Mutations at the interface of a nanobody with a bacterial thioredoxin

The target was thioredoxin from a Lentisphaerota bacterium: MASIKEWDVKSFEEATASGVALVDFFAVWCGPCKMMMSVLEEAVAEFDESQVKVGKINIDECRELAVQYGIRTIPTFILFKDGQVADKLIGVQSRKALTNMIAGALE

The starting binder was a nanobody (VHH): EVQLQASGGGFVQPGGSLRLSCAASGSSLRIGSVGWFRQAPGKEREFVSAITSSGRTTSYYADSVKGRFTISRDNSKNTVYLQMNSLRAEDTATYYCAPLIERPGFVTIEYWGQGTQVTVSS

Predicted starting complex, target first:
Amino acid sequence: MASIKEWDVKSFEEATASGVALVDFFAVWCGPCKMMMSVLEEAVAEFDESQVKVGKINIDECRELAVQYGIRTIPTFILFKDGQVADKLIGVQSRKALTNMIAGALE
Amino acid sequence: EVQLQASGGGFVQPGGSLRLSCAASGSSLRIGSVGWFRQAPGKEREFVSAITSSGRTTSYYADSVKGRFTISRDNSKNTVYLQMNSLRAEDTATYYCAPLIERPGFVTIEYWGQGTQVTVSS
């Protein structure tokens, strides 16, 4: 069962280099980001860790990643496939939107 | 959207205090949620403190400033303050305030204006 890990720059780069990875960009002061954590937990529970690596990036602790990916609106979800950005969702999302995003990358 | 300007910086001895102000400018009428950030030479801009205005007012602090800094709001003056106590040399930086634009389902950060310099001489 996949779980959500908090990444730093190094672990982000390792996780997103290959395969399928989903990243949740957030900040501690962001109310909508907090609401999404339980929804994301439910969505990722439908998948195994061998299918998708899931992490979250605190934009205030990893400023260079926030700049690199142009993150000015949070939460932002970016889906990586084989080292490349494959999909992006901005703001509060339904569980189904997140599971569809992951499932689409696995096909 | 609210354009914000930070002011109130200066030189202070270690252990001293300063109060920074963040006030609206331009045509905007009310300050909403505000974040304070700082940037020292050669370093990335880092989060210091935030105060939200949606529903209940809530204050947030970076670990490095908890217990020393207090963020507050005075709605009658349309101003947010950052009270900085027990200042240390490591607090030396340019301080910026920025609106945290809250919308249903997301928050956007708008970085505007020049900061105010705080220098803590050791």

All structures and outcomes described here were computed, and none was tested experimentally. Residues are numbered sequentially along each chain, not by an antibody scheme.

The site centred on the target's Trp29 and a nearby loop carrying Arg72, Thr73 and Ile74. In the starting model, Trp29 was surrounded by the binder's framework residues Phe47 and Tyr60, by Ala50 of the second binding loop (CDR2), and by Leu100, Val107 and Ile109 of the third (CDR3). The backbones of binder Gly105, Val107 and Ile109 formed hydrogen bonds with those of target Val92, Ile74 and Arg72, respectively.

The first variant changed the binder's glutamate 102 to arginine and valine 107 to threonine, and predicted binding got far worse. Within CDR3, Glu102 had made no lasting contact, whereas Val107 had rested against target Trp29 and Pro32. The variant could not be placed on the target with confidence. Threonine resembles valine in shape but would bring a hydroxyl into a nonpolar contact. This was a plausible cause, although the charge reversal may also have contributed.

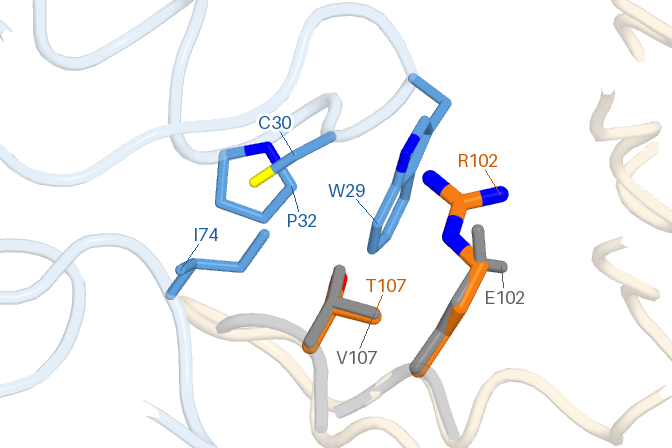
Valine 107 to threonine and glutamate 102 to arginine, with old side chains in gray, new ones in orange, and target Trp29, Cys30, Pro32 and Ile74 in blue. Here and below, any dashes link polar atoms that lie close in one sampled model; some don't hold up in repeat predictions, and the text doesn't count them.

The model suggested that mutating threonine 52 to asparagine left affinity much lower than before. Thr52, in CDR2, had only grazed target Trp29, and with asparagine no reliable binding arrangement emerged. A polar amide may be a poor neighbour for the indole ring, but so light a contact did not fully explain so large a loss.

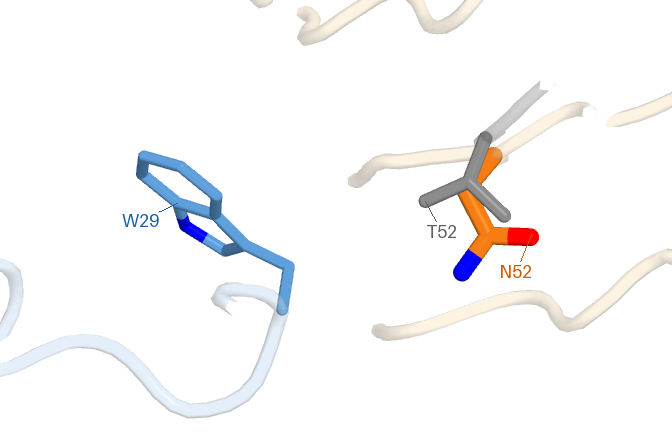
Threonine 52 to asparagine, with target Trp29.

The result of changing threonine 108 to tryptophan was much poorer predicted binding. Thr108 in CDR3 had formed a hydrogen bond with target Thr73, and after the mutation the binder's position became uncertain. Tryptophan removed the hydroxyl and probably added too much bulk between two residues that held the target's backbone.

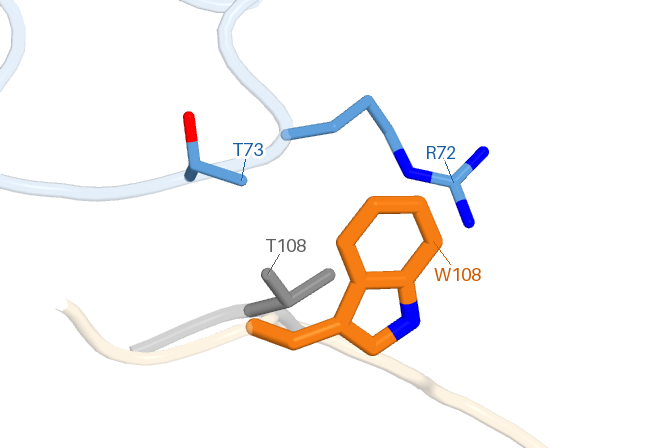
Threonine 108 to tryptophan, with target Arg72 and Thr73.

Following the mutation of glycine 105 to tyrosine, the modelled complex showed severely impaired binding. Gly105 had linked the CDR3 backbone to that of target Val92, and the variant had no dependable fit. Glycine permits close approaches and backbone angles that other residues disfavor, either of which this link may have needed.

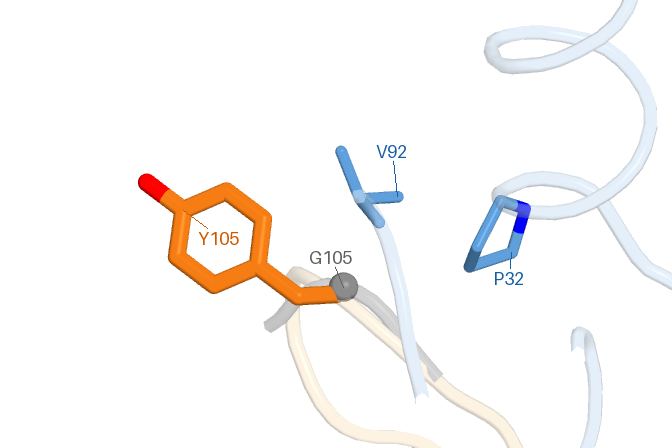
Glycine 105 to tyrosine, with target Pro32 and Val92.

Against the starting sequence, still the best design so far, threonine 52 to isoleucine together with phenylalanine 106 to serine gave stronger predicted binding. Ile52 packed against target Trp29, which threonine had only brushed. In CDR3, Phe106 had leaned on target Thr73, while Ser106 lightly touched Pro32, Thr73, Ile74, Pro75 and Gly91. Extra nonpolar surface beside the indole and less bulk in the loop could both have helped, but their effects were not separated. Both mutations were carried forward.

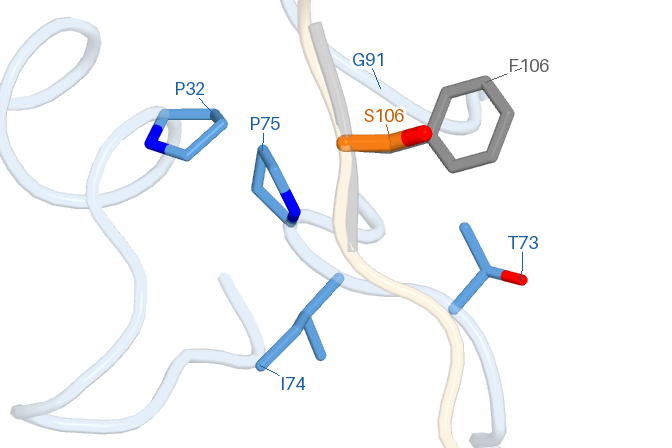
Phenylalanine 106 to serine, with target Pro32, Thr73, Ile74, Pro75 and Gly91.

The effect of alanine 50 to tyrosine with isoleucine 52 to leucine was to weaken predicted binding greatly. Both CDR2 residues had lain against target Trp29, and their replacement left no trustworthy model of the complex. Tyrosine probably filled space that the indole needed, although leucine's different branching could also have mattered.

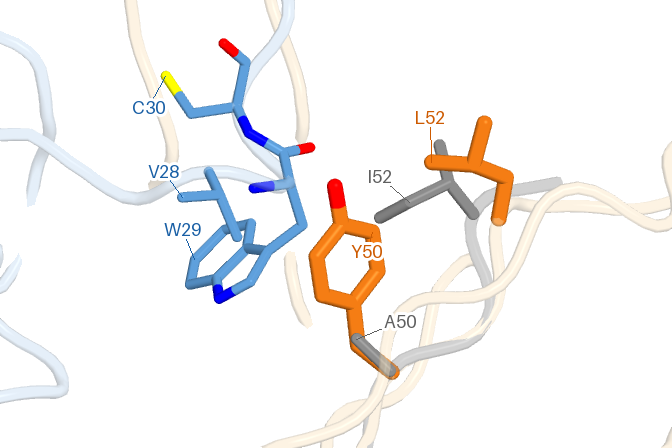
Alanine 50 to tyrosine and isoleucine 52 to leucine, superimposed on the earlier design's pose, with target Val28, Trp29 and Cys30.

When it came to glutamate 110 to glycine, predicted binding got better. Glu110 in CDR3 had formed a salt bridge with target Arg72 in the starting model, but scarcely reached it in the best design so far. Gly110 was just as marginal a contact, yet the neighbouring binder residue Tyr111 now packed against Arg72. Removing the side chain may have given the loop the room or flexibility to lay the aromatic ring against the arginine. This mutation was kept alongside Ile52 and Ser106.

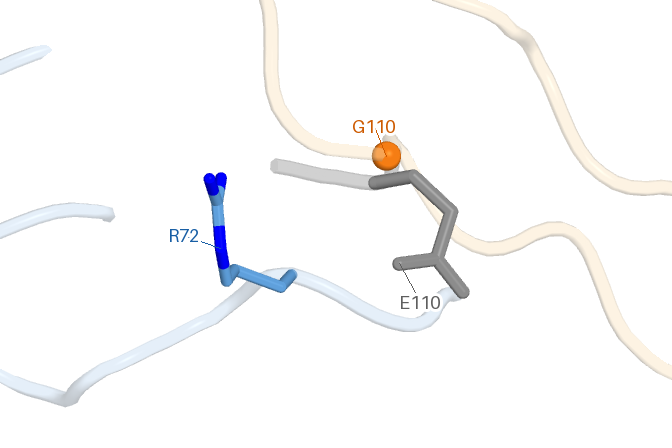
Glutamate 110 to glycine, with target Arg72.

The model indicated that proline 104 to glycine with glycine 110 to lysine left affinity lower than before. Position 104 of CDR3 had no stable contact with either residue, and Lys110 lost the light touch on target Arg72. Binder Glu102 gained packing against target Pro32, while binder Thr108 lost the packing it had by then made against target Thr73. A looser loop or a long, positive side chain near Arg72 could have been responsible.

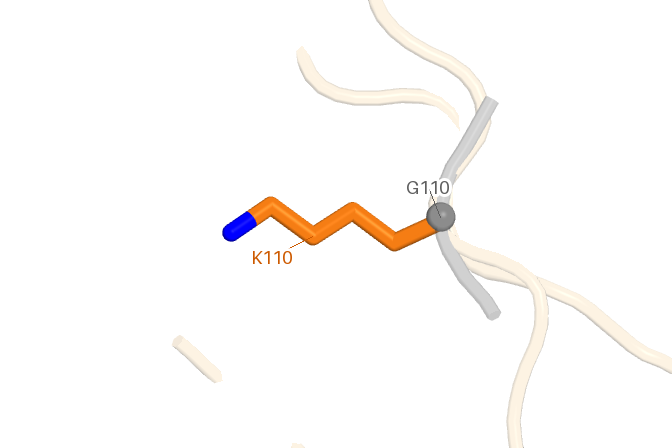
Glycine 110 to lysine, with no target residue near enough to be drawn.

The net result of valine 107 to isoleucine was essentially unaffected predicted binding. Both residues packed against target Trp29, Cys30 and Pro32 and kept the backbone hydrogen bond to Ile74. The site apparently accepted one more carbon on a branched, nonpolar side chain without benefiting from it. Valine was retained.

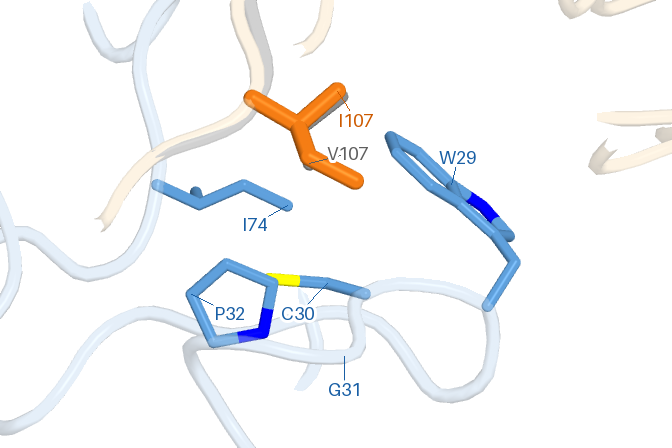
Valine 107 to isoleucine, with target Trp29, Cys30, Gly31, Pro32 and Ile74.

After isoleucine 52 was changed to tryptophan and tyrosine 111 to glutamine, the computed complex showed impaired binding. Trp52 still met target Trp29, but binder Ala50 no longer packed there, and binder Tyr60 lost its packing against target Val28. Gln111 did not keep the tyrosine's contact with target Arg72. Elsewhere, binder Glu1 formed a salt bridge with Arg72, and binder Glu44 approached the similarly charged target Glu64. Crowding around Trp29 and loss of the ring at 111 were both plausible causes.

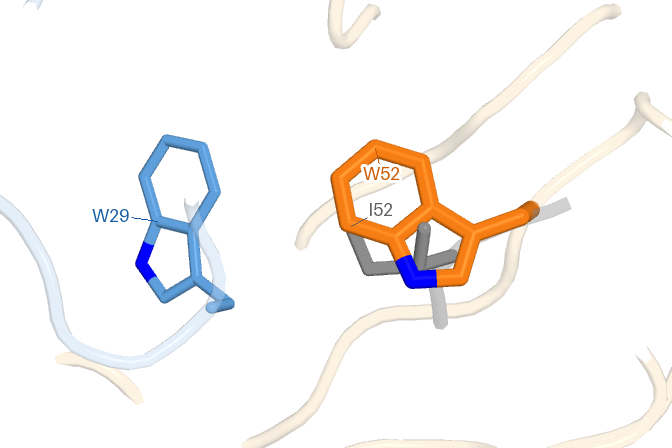
Isoleucine 52 to tryptophan, with target Trp29.

Compared with the best design so far, serine 106 to glycine was predicted to bind more weakly. Glycine kept faint contacts with target Pro32, Ile74 and Pro75 but lost those with Thr73 and Gly91, and binder Thr108 stopped packing against Thr73. Serine's small side chain may therefore have helped to seat this stretch of CDR3, or glycine may have made it too mobile.

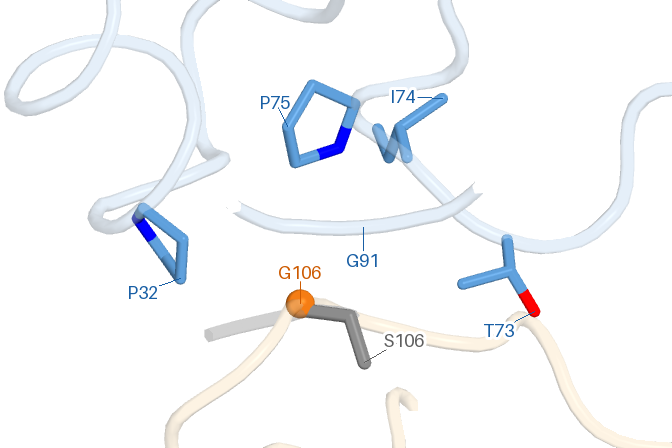
Serine 106 to glycine, with target Pro32, Thr73, Ile74, Pro75 and Gly91.

What glycine 110 to arginine did to modelled binding was weaken it. As in the lysine variant, the slight contact with target Arg72 disappeared, along with the packing of binder Thr108 against target Thr73. Here the loss could be assigned to position 110 alone. Repulsion from Arg72 may have contributed, but glutamate had also fared worse than glycine, so size or backbone freedom offered the more consistent explanation.

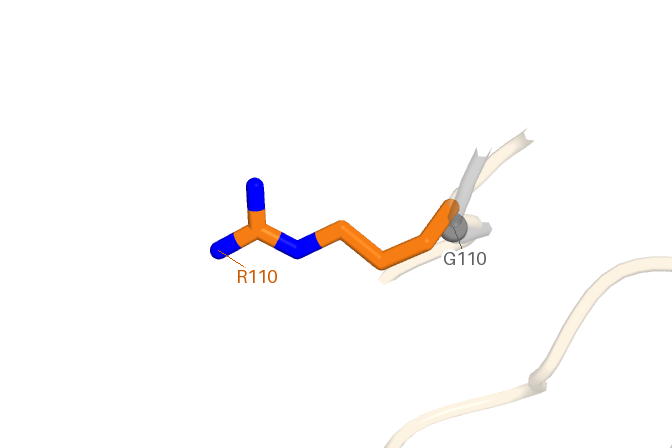
Glycine 110 to arginine, with no target residue near enough to be drawn.

With leucine 100 to lysine and tyrosine 111 to phenylalanine, predicted binding got far worse. Both CDR3 positions kept their partners, Lys100 against target Trp29 and Phe111 against target Arg72. However, binder Arg45 came near target Arg63, another positive charge, and binder Thr108 lost its packing against target Thr73. Placing a charge in the nonpolar cluster around Trp29 seemed the likelier cost, though loss of the tyrosine hydroxyl was not tested alone.

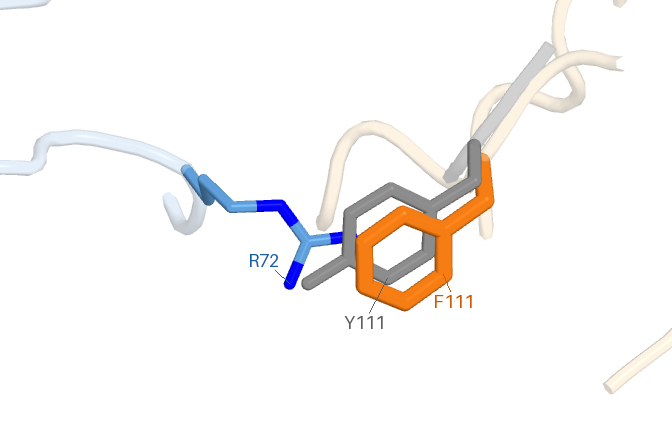
Tyrosine 111 to phenylalanine, with target Arg72.

The model suggested that leucine 100 to isoleucine lowered affinity. Both side chains packed against target Trp29, so the contacts did not explain the difference. Isoleucine branches closer to the backbone, which may have suited this position less well.

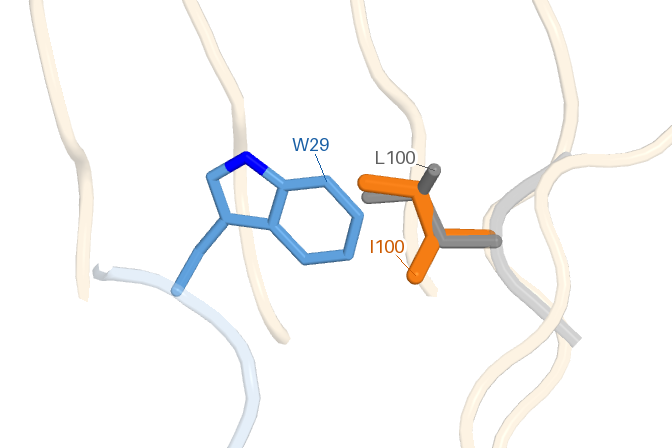
Leucine 100 to isoleucine, with target Trp29.

The outcome of isoleucine 101 to phenylalanine with glycine 110 to phenylalanine was much poorer predicted binding. Neither new CDR3 ring gained a partner: position 101 still had no steady contact, and position 110 still only skimmed target Arg72. Binder Ile52 lost its packing against target Trp29, and binder Glu44 moved close to target Glu64. The added bulk may have shifted the binder on the site.

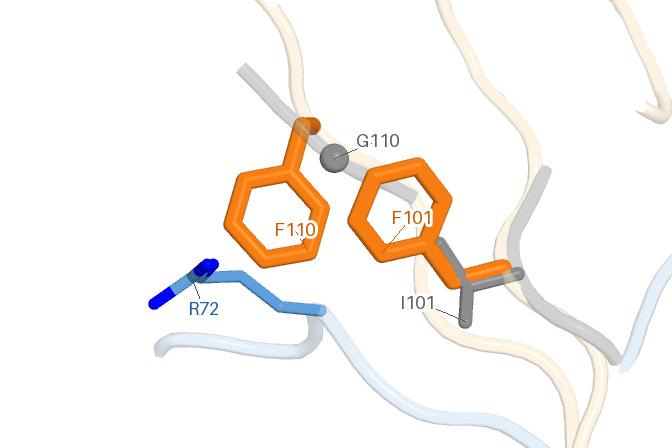
Glycine 110 to phenylalanine and isoleucine 101 to phenylalanine, with target Arg72.

Following isoleucine 109 to glutamate and tyrosine 111 to glutamate, the modelled complex showed roughly unchanged binding. Glu109 gave up packing against target Trp29 but kept the backbone hydrogen bond with Arg72, added another hydrogen bond to that residue, and formed a salt bridge with target Arg63. It also lay near the negative charge of target Asp60, while Glu111 only brushed Arg72, where tyrosine had packed. The polar gains appeared to offset the losses, and neither mutation was kept.

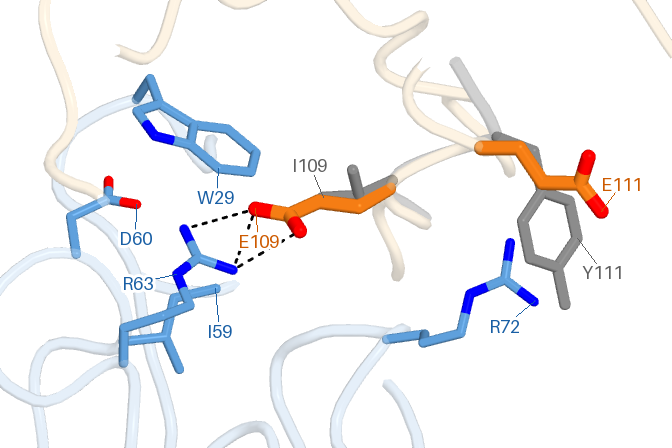
Isoleucine 109 to glutamate and tyrosine 111 to glutamate, with target Trp29, Ile59, Asp60, Arg63 and Arg72.

The best design overall combined threonine 52 to isoleucine, phenylalanine 106 to serine and glutamate 110 to glycine. It was predicted to bind far better than the starting nanobody, and its interface was modelled with confidence.

Its sequence was: EVQLQASGGGFVQPGGSLRLSCAASGSSLRIGSVGWFRQAPGKEREFVSAIISSGRTTSYYADSVKGRFTISRDNSKNTVYLQMNSLRAEDTATYYCAPLIERPGSVTIGYWGQGTQVTVSS

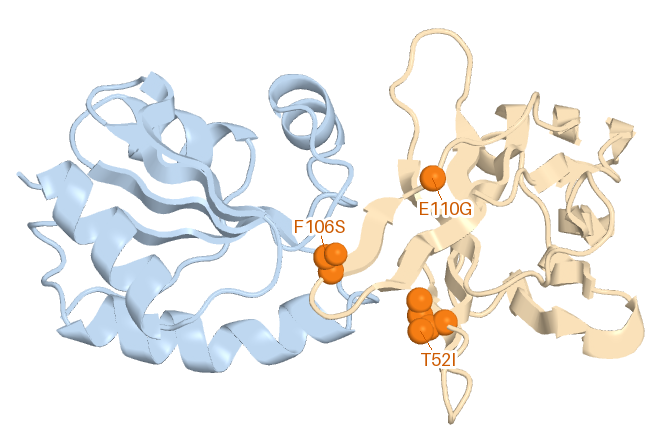
The final complex, with the target in pale blue, the binder in pale orange, and the side chains that differ from the start as orange spheres.

Taken together, the predictions favored a binder that enclosed target Trp29 in a closely fitted, largely nonpolar pocket. Binder Phe47 and Tyr60 supplied aromatic walls, position 50 a small alanine, and Ile52, Leu100, Val107 and Ile109 aliphatic surfaces. Leucine was preferred to isoleucine at 100, whereas valine and isoleucine served about equally at 107. Position 109 tolerated a glutamate that reached target Arg63, at least alongside glutamate at 111, but with no net gain.

The predictions also favored a CDR3 that lay along the target's backbone, with hydrogen bonds from binder positions 105, 107 and 109. This arrangement went with glycine at 105 and 110, serine at 106, threonine at 108 against target Thr73, and tyrosine at 111 against target Arg72. Single mutations argued against bulky rings at binder positions 105 and 108, asparagine at 52, glycine at 106, and long charged side chains at 110. Paired mutations suggested, less certainly, avoiding large aromatic residues at 50, 52 and 110, a charge at 100, and a polar side chain at 107.